# Reshaping an antibody interface with a c-type cytochrome

The starting design is an antibody Fv modelled against a c-type cytochrome from *Hydrogenophaga* sp. All structures and outcomes here are computed predictions, not experimental measurements.

Target sequence: MKTTAPLSLALLTALLAGPAAASWNLALDKDCLACHGTPPRGDAPTIERLAKRSEGLRGNEEKIRQEAQKLRSRHDAVAHSQLSQADAERLVRWLADGAK

Starting design: VH: EVKLEESGGGLVQPGGSMKLSCVASGFTFGASFMNWVRQSPEKGLEWVAEILHKALKYGTHYAESVKGRFTISRDDSKSSVYLQMNNLRPEDTGIYYCTRLGPSGKDYWGQGTLVTVSA VL: DIVLTQSPASLAVSLGQRATISCRASESVKVGPFYLVNWFQQKPGQPPKLLIYSANKLRSGVPARFSGSGSGTDFSLNIHPMEEDDIAMYFCQQTKAIPVTFGGGTKLEIK

Predicted complex (target, then binder):
């Protein structure tokens, strides 16, 4: 029920926009929107579709960690394999929360 | 230092063919979408074609005005992108730029190569 | 196709003053919280040079006197203070939809 971690000190000191805005900027900075934009390129899903697929992970940090590991192990995109585990978890958690 | 260098432009008669080349260095070419953008006094800047990278199966997109006549291709082993132009028309005249475009502010442009289609 | 209408076509601004160039999109250019509108500077004999991306983000190495703003479908490039080096053509571009499209350009001069 209340499994979300409190806002990190870094988020409180760095931005007024909160964690959702930081995660969108992370997606932009890591080139996720090159493939997952609107319209997406090739067979890549949109961010909205990824969020829909991920909603079952909401609040489950163990499954979020596992899904982030799977994302980083994909060999079909250099951007995925170059994510740190921490950034991949932030992105997967953000998607599970609805990509708001 | 990023460098994009186009070649292959020149004068051609209407109905003719021409192939442009672009060699790239200084960035991860194989992880980049590559584009051609042209510029003329009459139409300004006009996107022409894009080719995706290997992970997206080298998919292509074309401006409606060139679809069926132009073919974009790439050779990742040579860090090169190409534009085959067939059945050229006077309105295809312009400076053709090889570009890397993207939403994250990491775009690069070559110096351009002039294509003139005139009788 | 998303049409970008740029105005004015020509603009003369005194040194040290503000230049404002407008770009209106015919439909939404939004992806998430971002507006995928870019601004380019082009000097004679040179390719376009990116100044601003995602409507308001300054590209690394571009002077802070350049700024971008806007929301919805209305976007602006501001140059303040105006310097002689800023005499150029300026173009907006959207990358939200294929085809990628550009504004018609604005010639910026010193008054």
């Amino acid at each position: 029920m209340k499994t979300t971690a409190p806002l990190s000190l870094a988020l409180l000191t760095a931005l007024l926009a909160g964690p959702a805005a930081a995660s969108w900027n992370l997606a932009l900075d890591k080139d996720c929107l090159a493939c997952h934009g609107t319209p997406p390129r090739g067979d890549a899903p949109t961010i909205e579709r990824l969020a829909k697929r991920s909603e079952g992970l909401r609040g489950n940090e163990e499954k979020i960690r596992q899904e982030a590991q799977k994302l980083r192990s994909r060999h079909d995109a250099v951007a995925h394999s170059q994510l740190s585990q921490a950034d991949a978890e932030r992105l997967v958690r953000w998607l599970a929360d609805g990509a708001k | 230092e990023v460098k994009l260098e186009e070649s292959g432009g020149g004068l051609v008669q209407p109905g003719g063919s021409m192939k442009l080349s672009c060699v790239a260095s200084g960035f991860t070419f194989g992880a980049s979408f590559m584009n051609w953008v042209r510029q003329s006094p009459e139409k300004g800047l006009e996107w022409v074609a894009e080719i995706l990278h290997k992970a997206l199966k080298y998919g292509t997109h074309y401006a409606e005005s060139v679809k069926g006549r132009f073919t974009i291709s790439r050779d990742d082993s040579k860090s090169s992108v190409y534009l085959q132009m067939n059945n050229l028309r006077p309105e295809d005249t312009g400076i053709y730029y090889c570009t890397r475009l993207g939403p994250s502010g990491k775009d690069y442009w070559g110096q351009g190569t002039l294509v003139t289609v005139s009788a | 196709d998303i049409v970008l209408t740029q105005s004015p076509a020509s603009l003369a601004v005194s040194l040290g003053q503000r230049a404002t160039i407008s770009c209106r999109a015919s439909e939404s250019v939004k992806v998430g919280p971002f507006y995928l509108v870019n601004w380019f500077q082009q000097k004679p004999g040179q390719p376009p040079k990116l100044l601003i991306y995602s409507a308001n983000k300054l590209r690394s190495g571009v002077p802070a006197r350049f700024s971008g703003s806007g929301s919805g479908t209305d976007f602006s490039l501001n140059i303040h203070p105006m310097e002689e080096d800023d005499i150029a053509m300026y173009f907006c571009q959207q990358t939200k939809a294929i085809p990628v499209t550009f504004g018609g350009g604005t010639k910026l001069e010193i008054k």

Residues are numbered sequentially along each chain, not by an antibody scheme. Target Arg41, on a loop, forms a salt bridge with heavy Glu50 and lies among heavy Phe33, Leu52 and Leu56 and light Ile98. Target Asp31 meets heavy Arg100, Ser104 and Lys106, while light Phe34 rests on the helical target residues Trp24, Asn25, Leu28 and Leu33.

Each trial modifies the current lead, initially this design.

## Trial 1: heavy Ser104→Leu

Heavy Ser104, in CDR-H3, hydrogen-bonds to target Asp31. It seems from the prediction that leucine here is highly unfavorable to binding, so serine stays.

The variant cannot be placed reliably on the target. A plausible cause is that leucine sets a larger, nonpolar group beside a carboxylate that previously had a hydroxyl partner.

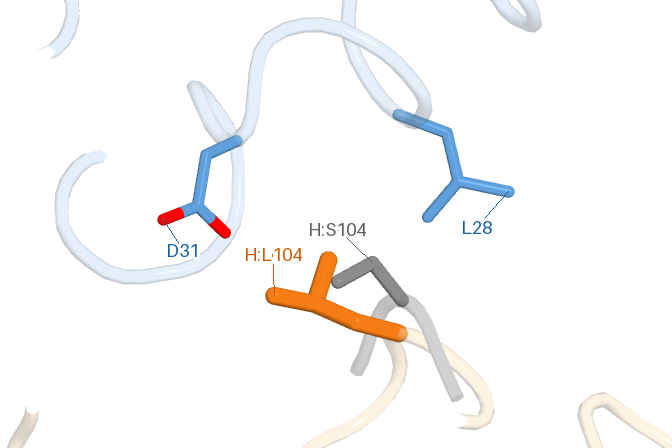
Heavy Ser104→Leu near target Leu28 and Asp31, with the old side chain gray, the new one orange and target residues blue. Only one of the repeated predictions is pictured each time, with dashes for its possible hydrogen bonds; the description keeps to bonds found in a majority of the models.

## Trial 2: heavy Phe33→Leu

Heavy Phe33, in CDR-H1, touches target Ala34, Cys35 and Arg41. Swapped into the current lead, leucine boosts predicted binding and is carried forward.

Leucine keeps the contacts with target Ala34 and Cys35. Heavy Ala31, Leu56 and Ser104 gain packing against target Ala79, Ala44 and Asp31, respectively, although heavy Lys106 loses its salt bridge to target Asp31. The smaller side chain may let neighboring loops settle closer.

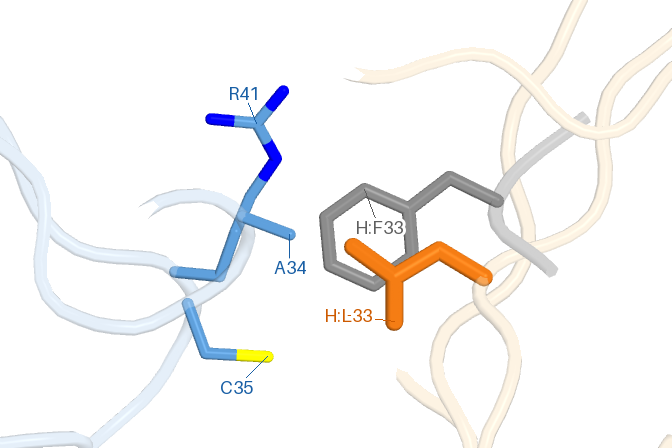
Heavy Phe33→Leu with target Ala34, Cys35 and Arg41.

## Trial 3: heavy Glu50→Trp and light Ile98→Tyr

Heavy Glu50 (CDR-H2) and light Ile98 (CDR-L3) both lie against target Arg41, the glutamate pairing with its charge. With these substitutions, modelled binding deteriorates sharply, and neither is kept.

No dependable pose emerges. Removing the acid and adding two bulky rings probably leaves the arginine unpaired and crowded, though the effects cannot be separated.

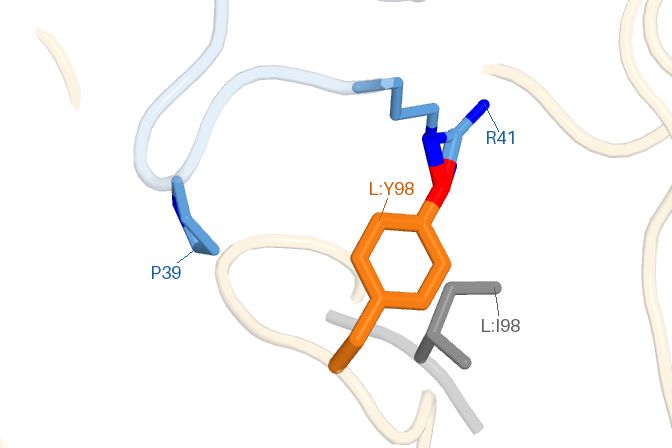
Light Ile98→Tyr with target Pro39 and Arg41.

## Trial 4: light Ile98→Glu

Light Ile98 offers target Arg41 a nonpolar surface. The prediction for glutamate: essentially no change in binding, so isoleucine remains.

Glutamate still touches the arginine and adds a salt bridge, while heavy Glu50 loses its packing there. The cost of burying a second acid may cancel the extra attraction.

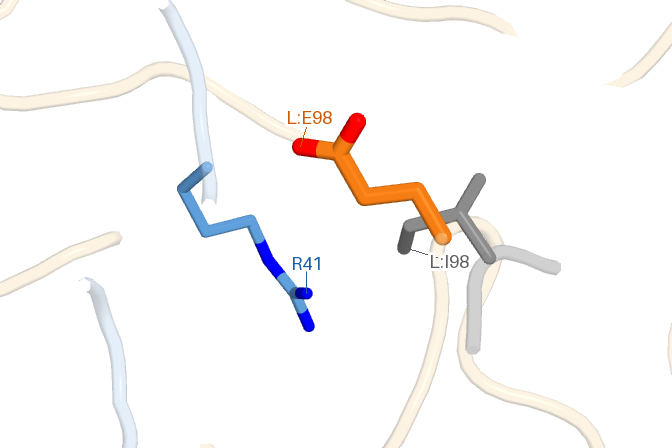
Light Ile98→Glu with target Arg41.

## Trial 5: heavy Leu33→Val and light Tyr53→Arg

Heavy Leu33 contacts target Ala34 and Cys35, while light Tyr53, in the framework, grazes target Leu28 and Asp29. Placed in the current lead, the pair appears strongly unfavorable to computed binding and is dropped.

Arginine forms a salt bridge with target Asp29, but valine loses both of leucine's contacts, and nearby packing on target Arg41, Ala44 and Ala79 diminishes. Valine may be too short, although the arginine could share the blame.

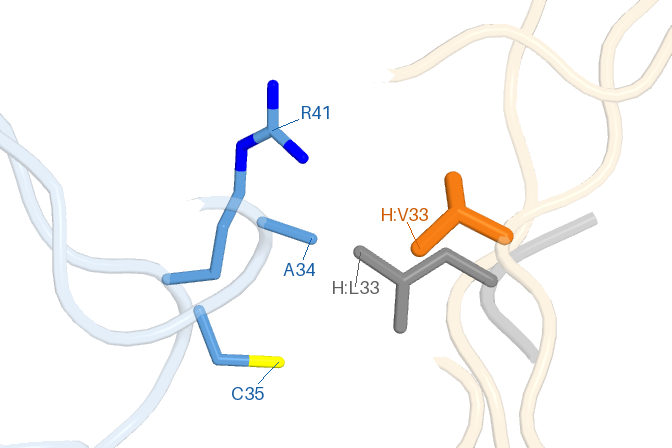
Heavy Leu33→Val with target Ala34, Cys35 and Arg41.

## Trial 6: light Leu36→Phe and light Val100→Ile

Neither light Leu36 (CDR-L1) nor light Val100 (CDR-L3) touches the target consistently. Together, the substitutions improve predicted binding, and both join the current lead.

Phenylalanine reaches target Leu28 and Leu33, while isoleucine brushes target Arg41. Heavy Ser104 gains a hydrogen bond to the backbone of target Leu28, and light Val31 shifts from target Leu33 to Gly37. The ring plausibly fills a hydrophobic gap, but neither substitution is tested alone.

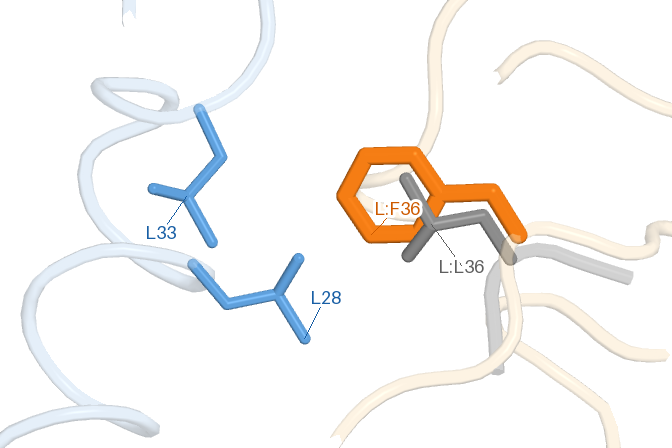
Light Leu36→Phe with target Leu28 and Leu33.

## Trial 7: heavy Leu52→Ser and light Tyr53→Phe

Heavy Leu52, in CDR-H2, flanks target Arg41, and light Tyr53 just reaches target Leu28. Modelled binding falls far below that of the current lead, and the pair is discarded.

Neither new residue holds a contact, and light Val31 leaves target Gly37. Serine probably strips nonpolar support from the arginine, though losing the tyrosine hydroxyl may also matter.

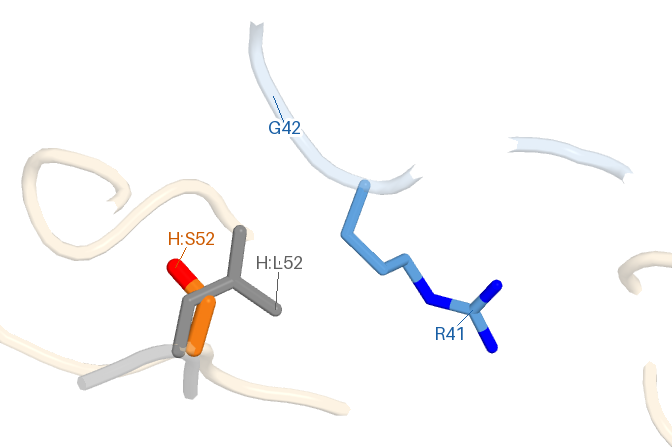
Heavy Leu52→Ser with target Arg41 and Gly42.

## Trial 8: heavy Lys54→Arg

Heavy Lys54, in CDR-H2, makes only glancing contact with target Asp76. The computed result for arginine: about the same binding, so lysine stays.

The contact remains marginal. Exchanging one positive side chain for another probably matters little when neither engages the target closely.

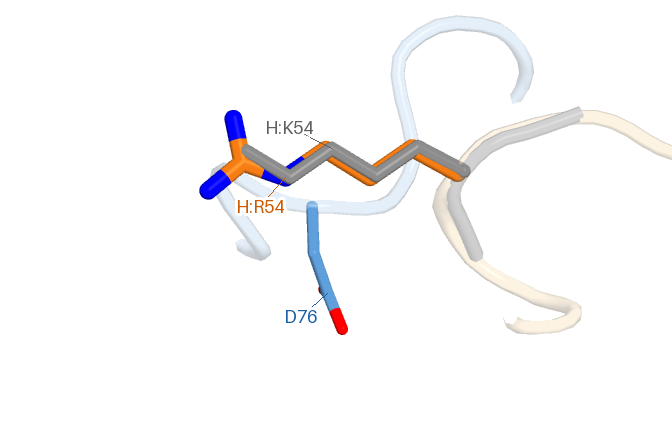
Heavy Lys54→Arg with target Asp76.

## Trial 9: heavy Leu52→Ile and light Phe34→Leu

Heavy Leu52 supports target Arg41, and light Phe34, in CDR-L1, spans target Trp24, Asn25, Leu28 and Leu33. This combination seems unfavorable to predicted binding and is set aside.

Isoleucine still meets the arginine, but the new leucine reaches only target Trp24 and Leu28. Despite some packing gains elsewhere, heavy Lys57 loses its salt bridge to target Asp43 and heavy Ala55 its backbone hydrogen bond to target Asp76. Reduced helix coverage and a disturbed CDR-H2 could both contribute.

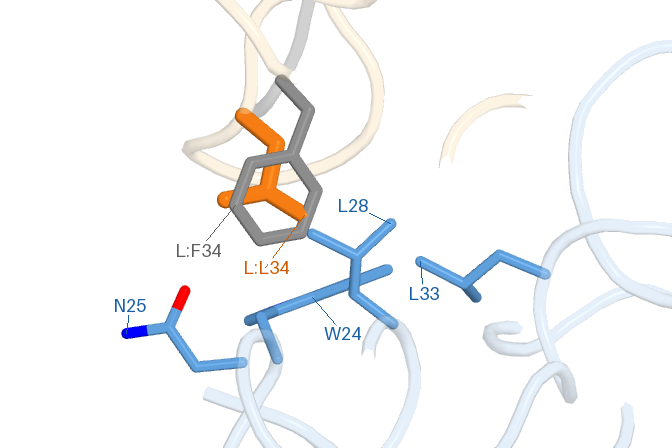
Light Phe34→Leu with target Trp24, Asn25, Leu28 and Leu33.

## Trial 10: heavy Leu33→Asp

In the current lead, heavy Leu33 sits against target Cys35. Swapping in aspartate severely impairs modelled binding, so leucine is retained.

Aspartate finds no lasting partner, and neighbors lose packing on target Arg41, Ala44 and Ala79, as in the valine variant. A short, charged side chain likely suits this nonpolar spot poorly because it gives up water without compensation.

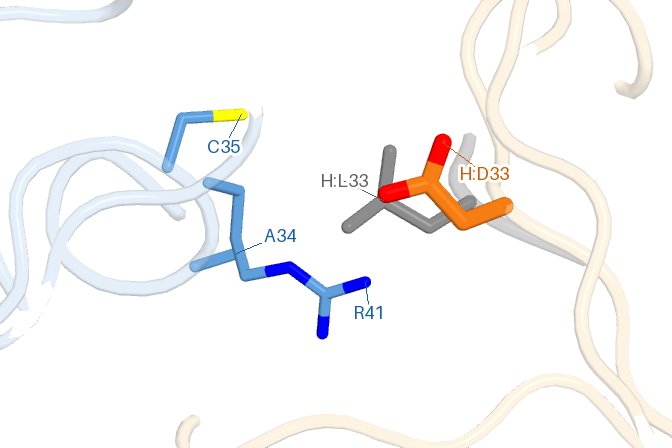
Heavy Leu33→Asp with target Ala34, Cys35 and Arg41.

## Trial 11: heavy His53→Val and light Thr95→Val

Heavy His53 (CDR-H2) skims target Cys35, and light Thr95 (CDR-L3) scarcely meets target Arg41. With both valines, predicted binding improves over the current lead, and they are carried forward.

Neither valine makes substantial contact. Instead, heavy Leu33 regains target Ala34, heavy Ala55 settles against target Asp76, and light Lys96 meets target Pro39. The benefit may come indirectly through loop shape, and cannot be assigned to either substitution.

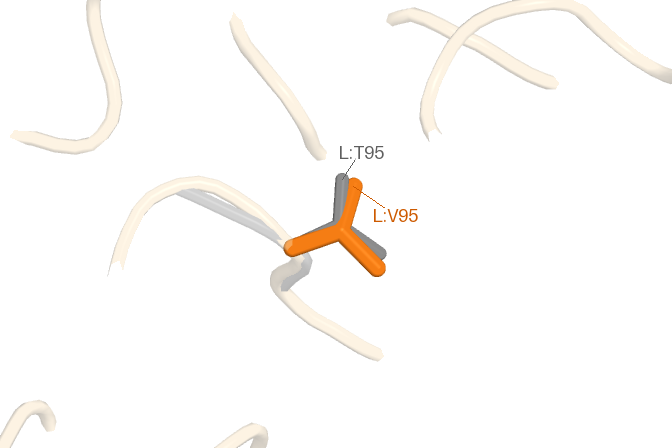
Light Thr95→Val, with no target residue near enough to draw.

## Trial 12: heavy Ala31→Gly and light Pro33→Asn

Heavy Ala31 (CDR-H1) touches target Val78 and Ala79, and light Pro33 (CDR-L1) lies against target Trp24. The prediction for this pair: a worse binder, which is not kept.

Both positions retain only faint contact. Losing the methyl group and proline ring removes nonpolar surface and may also loosen the loops.

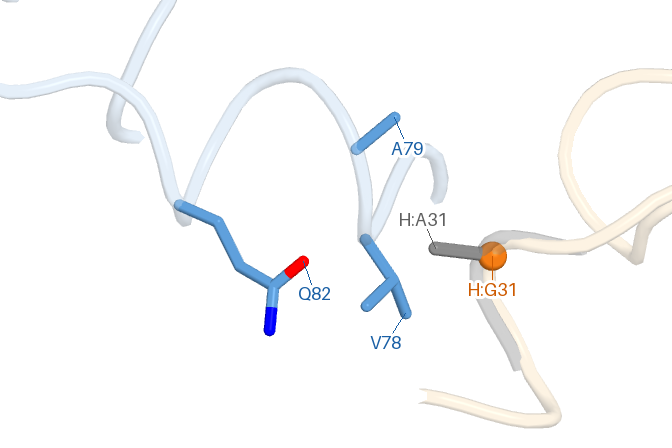
Heavy Ala31→Gly with target Val78, Ala79 and Gln82.

## Trial 13: heavy Ser104→His and light Phe34→Asp

Heavy Ser104 hydrogen-bonds to target Asp31 and the backbone of target Leu28, while light Phe34 covers the patch around target Trp24. In the model, these substitutions appear very unfavorable to binding, and the current lead stands.

Histidine touches target Asp31 but makes neither hydrogen bond, and aspartate hardly engages the patch. Heavy Lys106 gains a salt bridge to target Asp29, apparently too little to offset the losses.

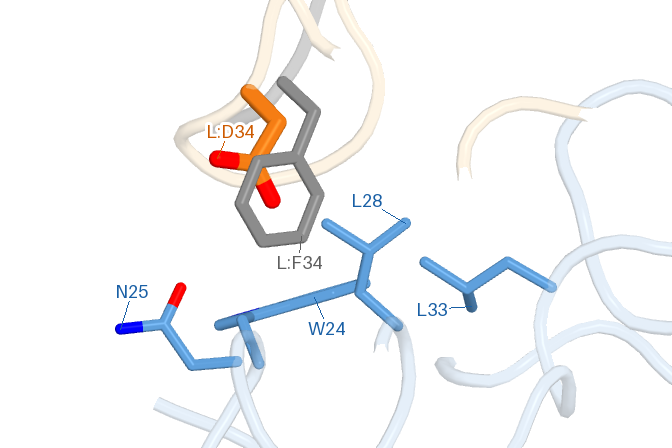
Light Phe34→Asp with target Trp24, Asn25, Leu28 and Leu33.

## Trial 14: heavy Leu33→Tyr and light Gly32→Leu

Heavy Leu33 rests on target Ala34 and Cys35, while light Gly32, in CDR-L1, grazes target Trp24. Introduced together, the substitutions greatly impair predicted binding and are dropped.

Tyrosine keeps both contacts, adds target Arg41 and hydrogen-bonds to the backbone of target Ala34; the new leucine remains peripheral. These contacts do not explain the decline. Crowding by the ring or strain from replacing glycine is possible.

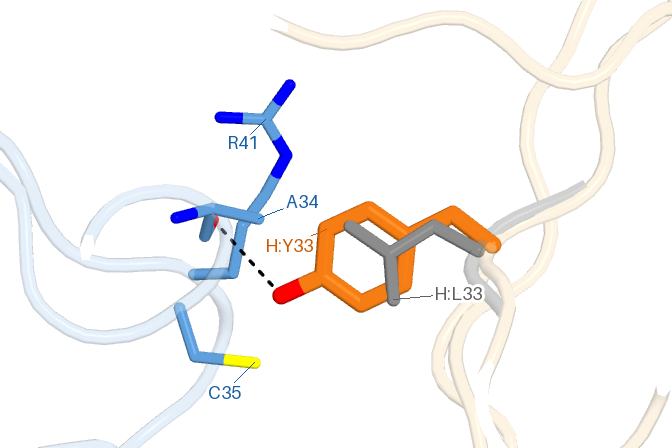
Heavy Leu33→Tyr with target Ala34, Cys35 and Arg41.

## Trial 15: heavy Pro103→Val and heavy Lys106→Arg

In CDR-H3, heavy Pro103 contacts target Leu28 and Ala34, and heavy Lys106 hydrogen-bonds to the backbone of target Asp29. Computed binding holds roughly steady, so the current lead is unchanged.

Valine adds contact with target Leu33 and a backbone hydrogen bond to target Asp31, while arginine forms salt bridges with target Asp29 and Asp31. However, heavy Ser104 loses its bond to target Leu28 and its packing on target Asp31, perhaps cancelling the gains.

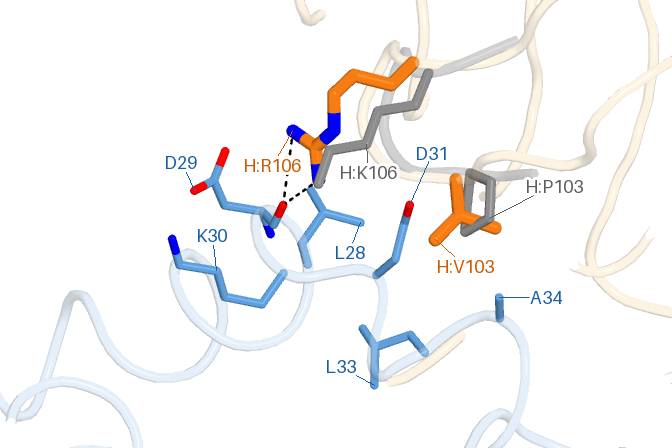
Heavy Pro103→Val and Lys106→Arg with target Leu28, Asp29, Lys30, Asp31, Leu33 and Ala34.

## The final design

The best design comes from trial 11 and is predicted to bind far better than the start. It carries heavy Phe33→Leu and His53→Val, plus light Leu36→Phe, Thr95→Val and Val100→Ile.

Final sequence: VH: EVKLEESGGGLVQPGGSMKLSCVASGFTFGASLMNWVRQSPEKGLEWVAEILVKALKYGTHYAESVKGRFTISRDDSKSSVYLQMNNLRPEDTGIYYCTRLGPSGKDYWGQGTLVTVSA VL: DIVLTQSPASLAVSLGQRATISCRASESVKVGPFYFVNWFQQKPGQPPKLLIYSANKLRSGVPARFSGSGSGTDFSLNIHPMEEDDIAMYFCQQVKAIPITFGGGTKLEIK

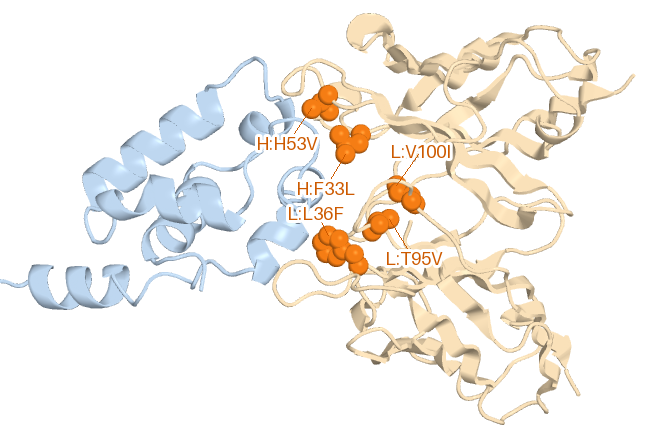
The final complex, with the target pale blue, the binder pale orange and side chains that differ from the start as orange spheres.

## What this target wants

Around target Arg41, the predictions favor one acid, heavy Glu50, with aliphatic support from heavy Leu52, heavy Leu56 and light Ile98. Against target Ala34 and Cys35, they favor leucine at heavy position 33 over phenylalanine and especially aspartate. Valine and tyrosine also fare poorly there, though only tested in pairs.

The hydrophobic patch of target Trp24, Leu28 and Leu33 appears best served by the rings of light Pro33, Phe34 and Phe36. Near target Asp31, the predictions favor small, hydrogen-bonding heavy Ser104, alongside the salt bridge from heavy Arg100. Heavy Ala31 supplies a small nonpolar contact with target Val78 and Ala79.

The modelled results argue against bulk at heavy position 104, paired aromatic substitutions around target Arg41, and shortening or charging the hydrophobic contacts. Extra salt bridges alone are no reason to expect tighter binding.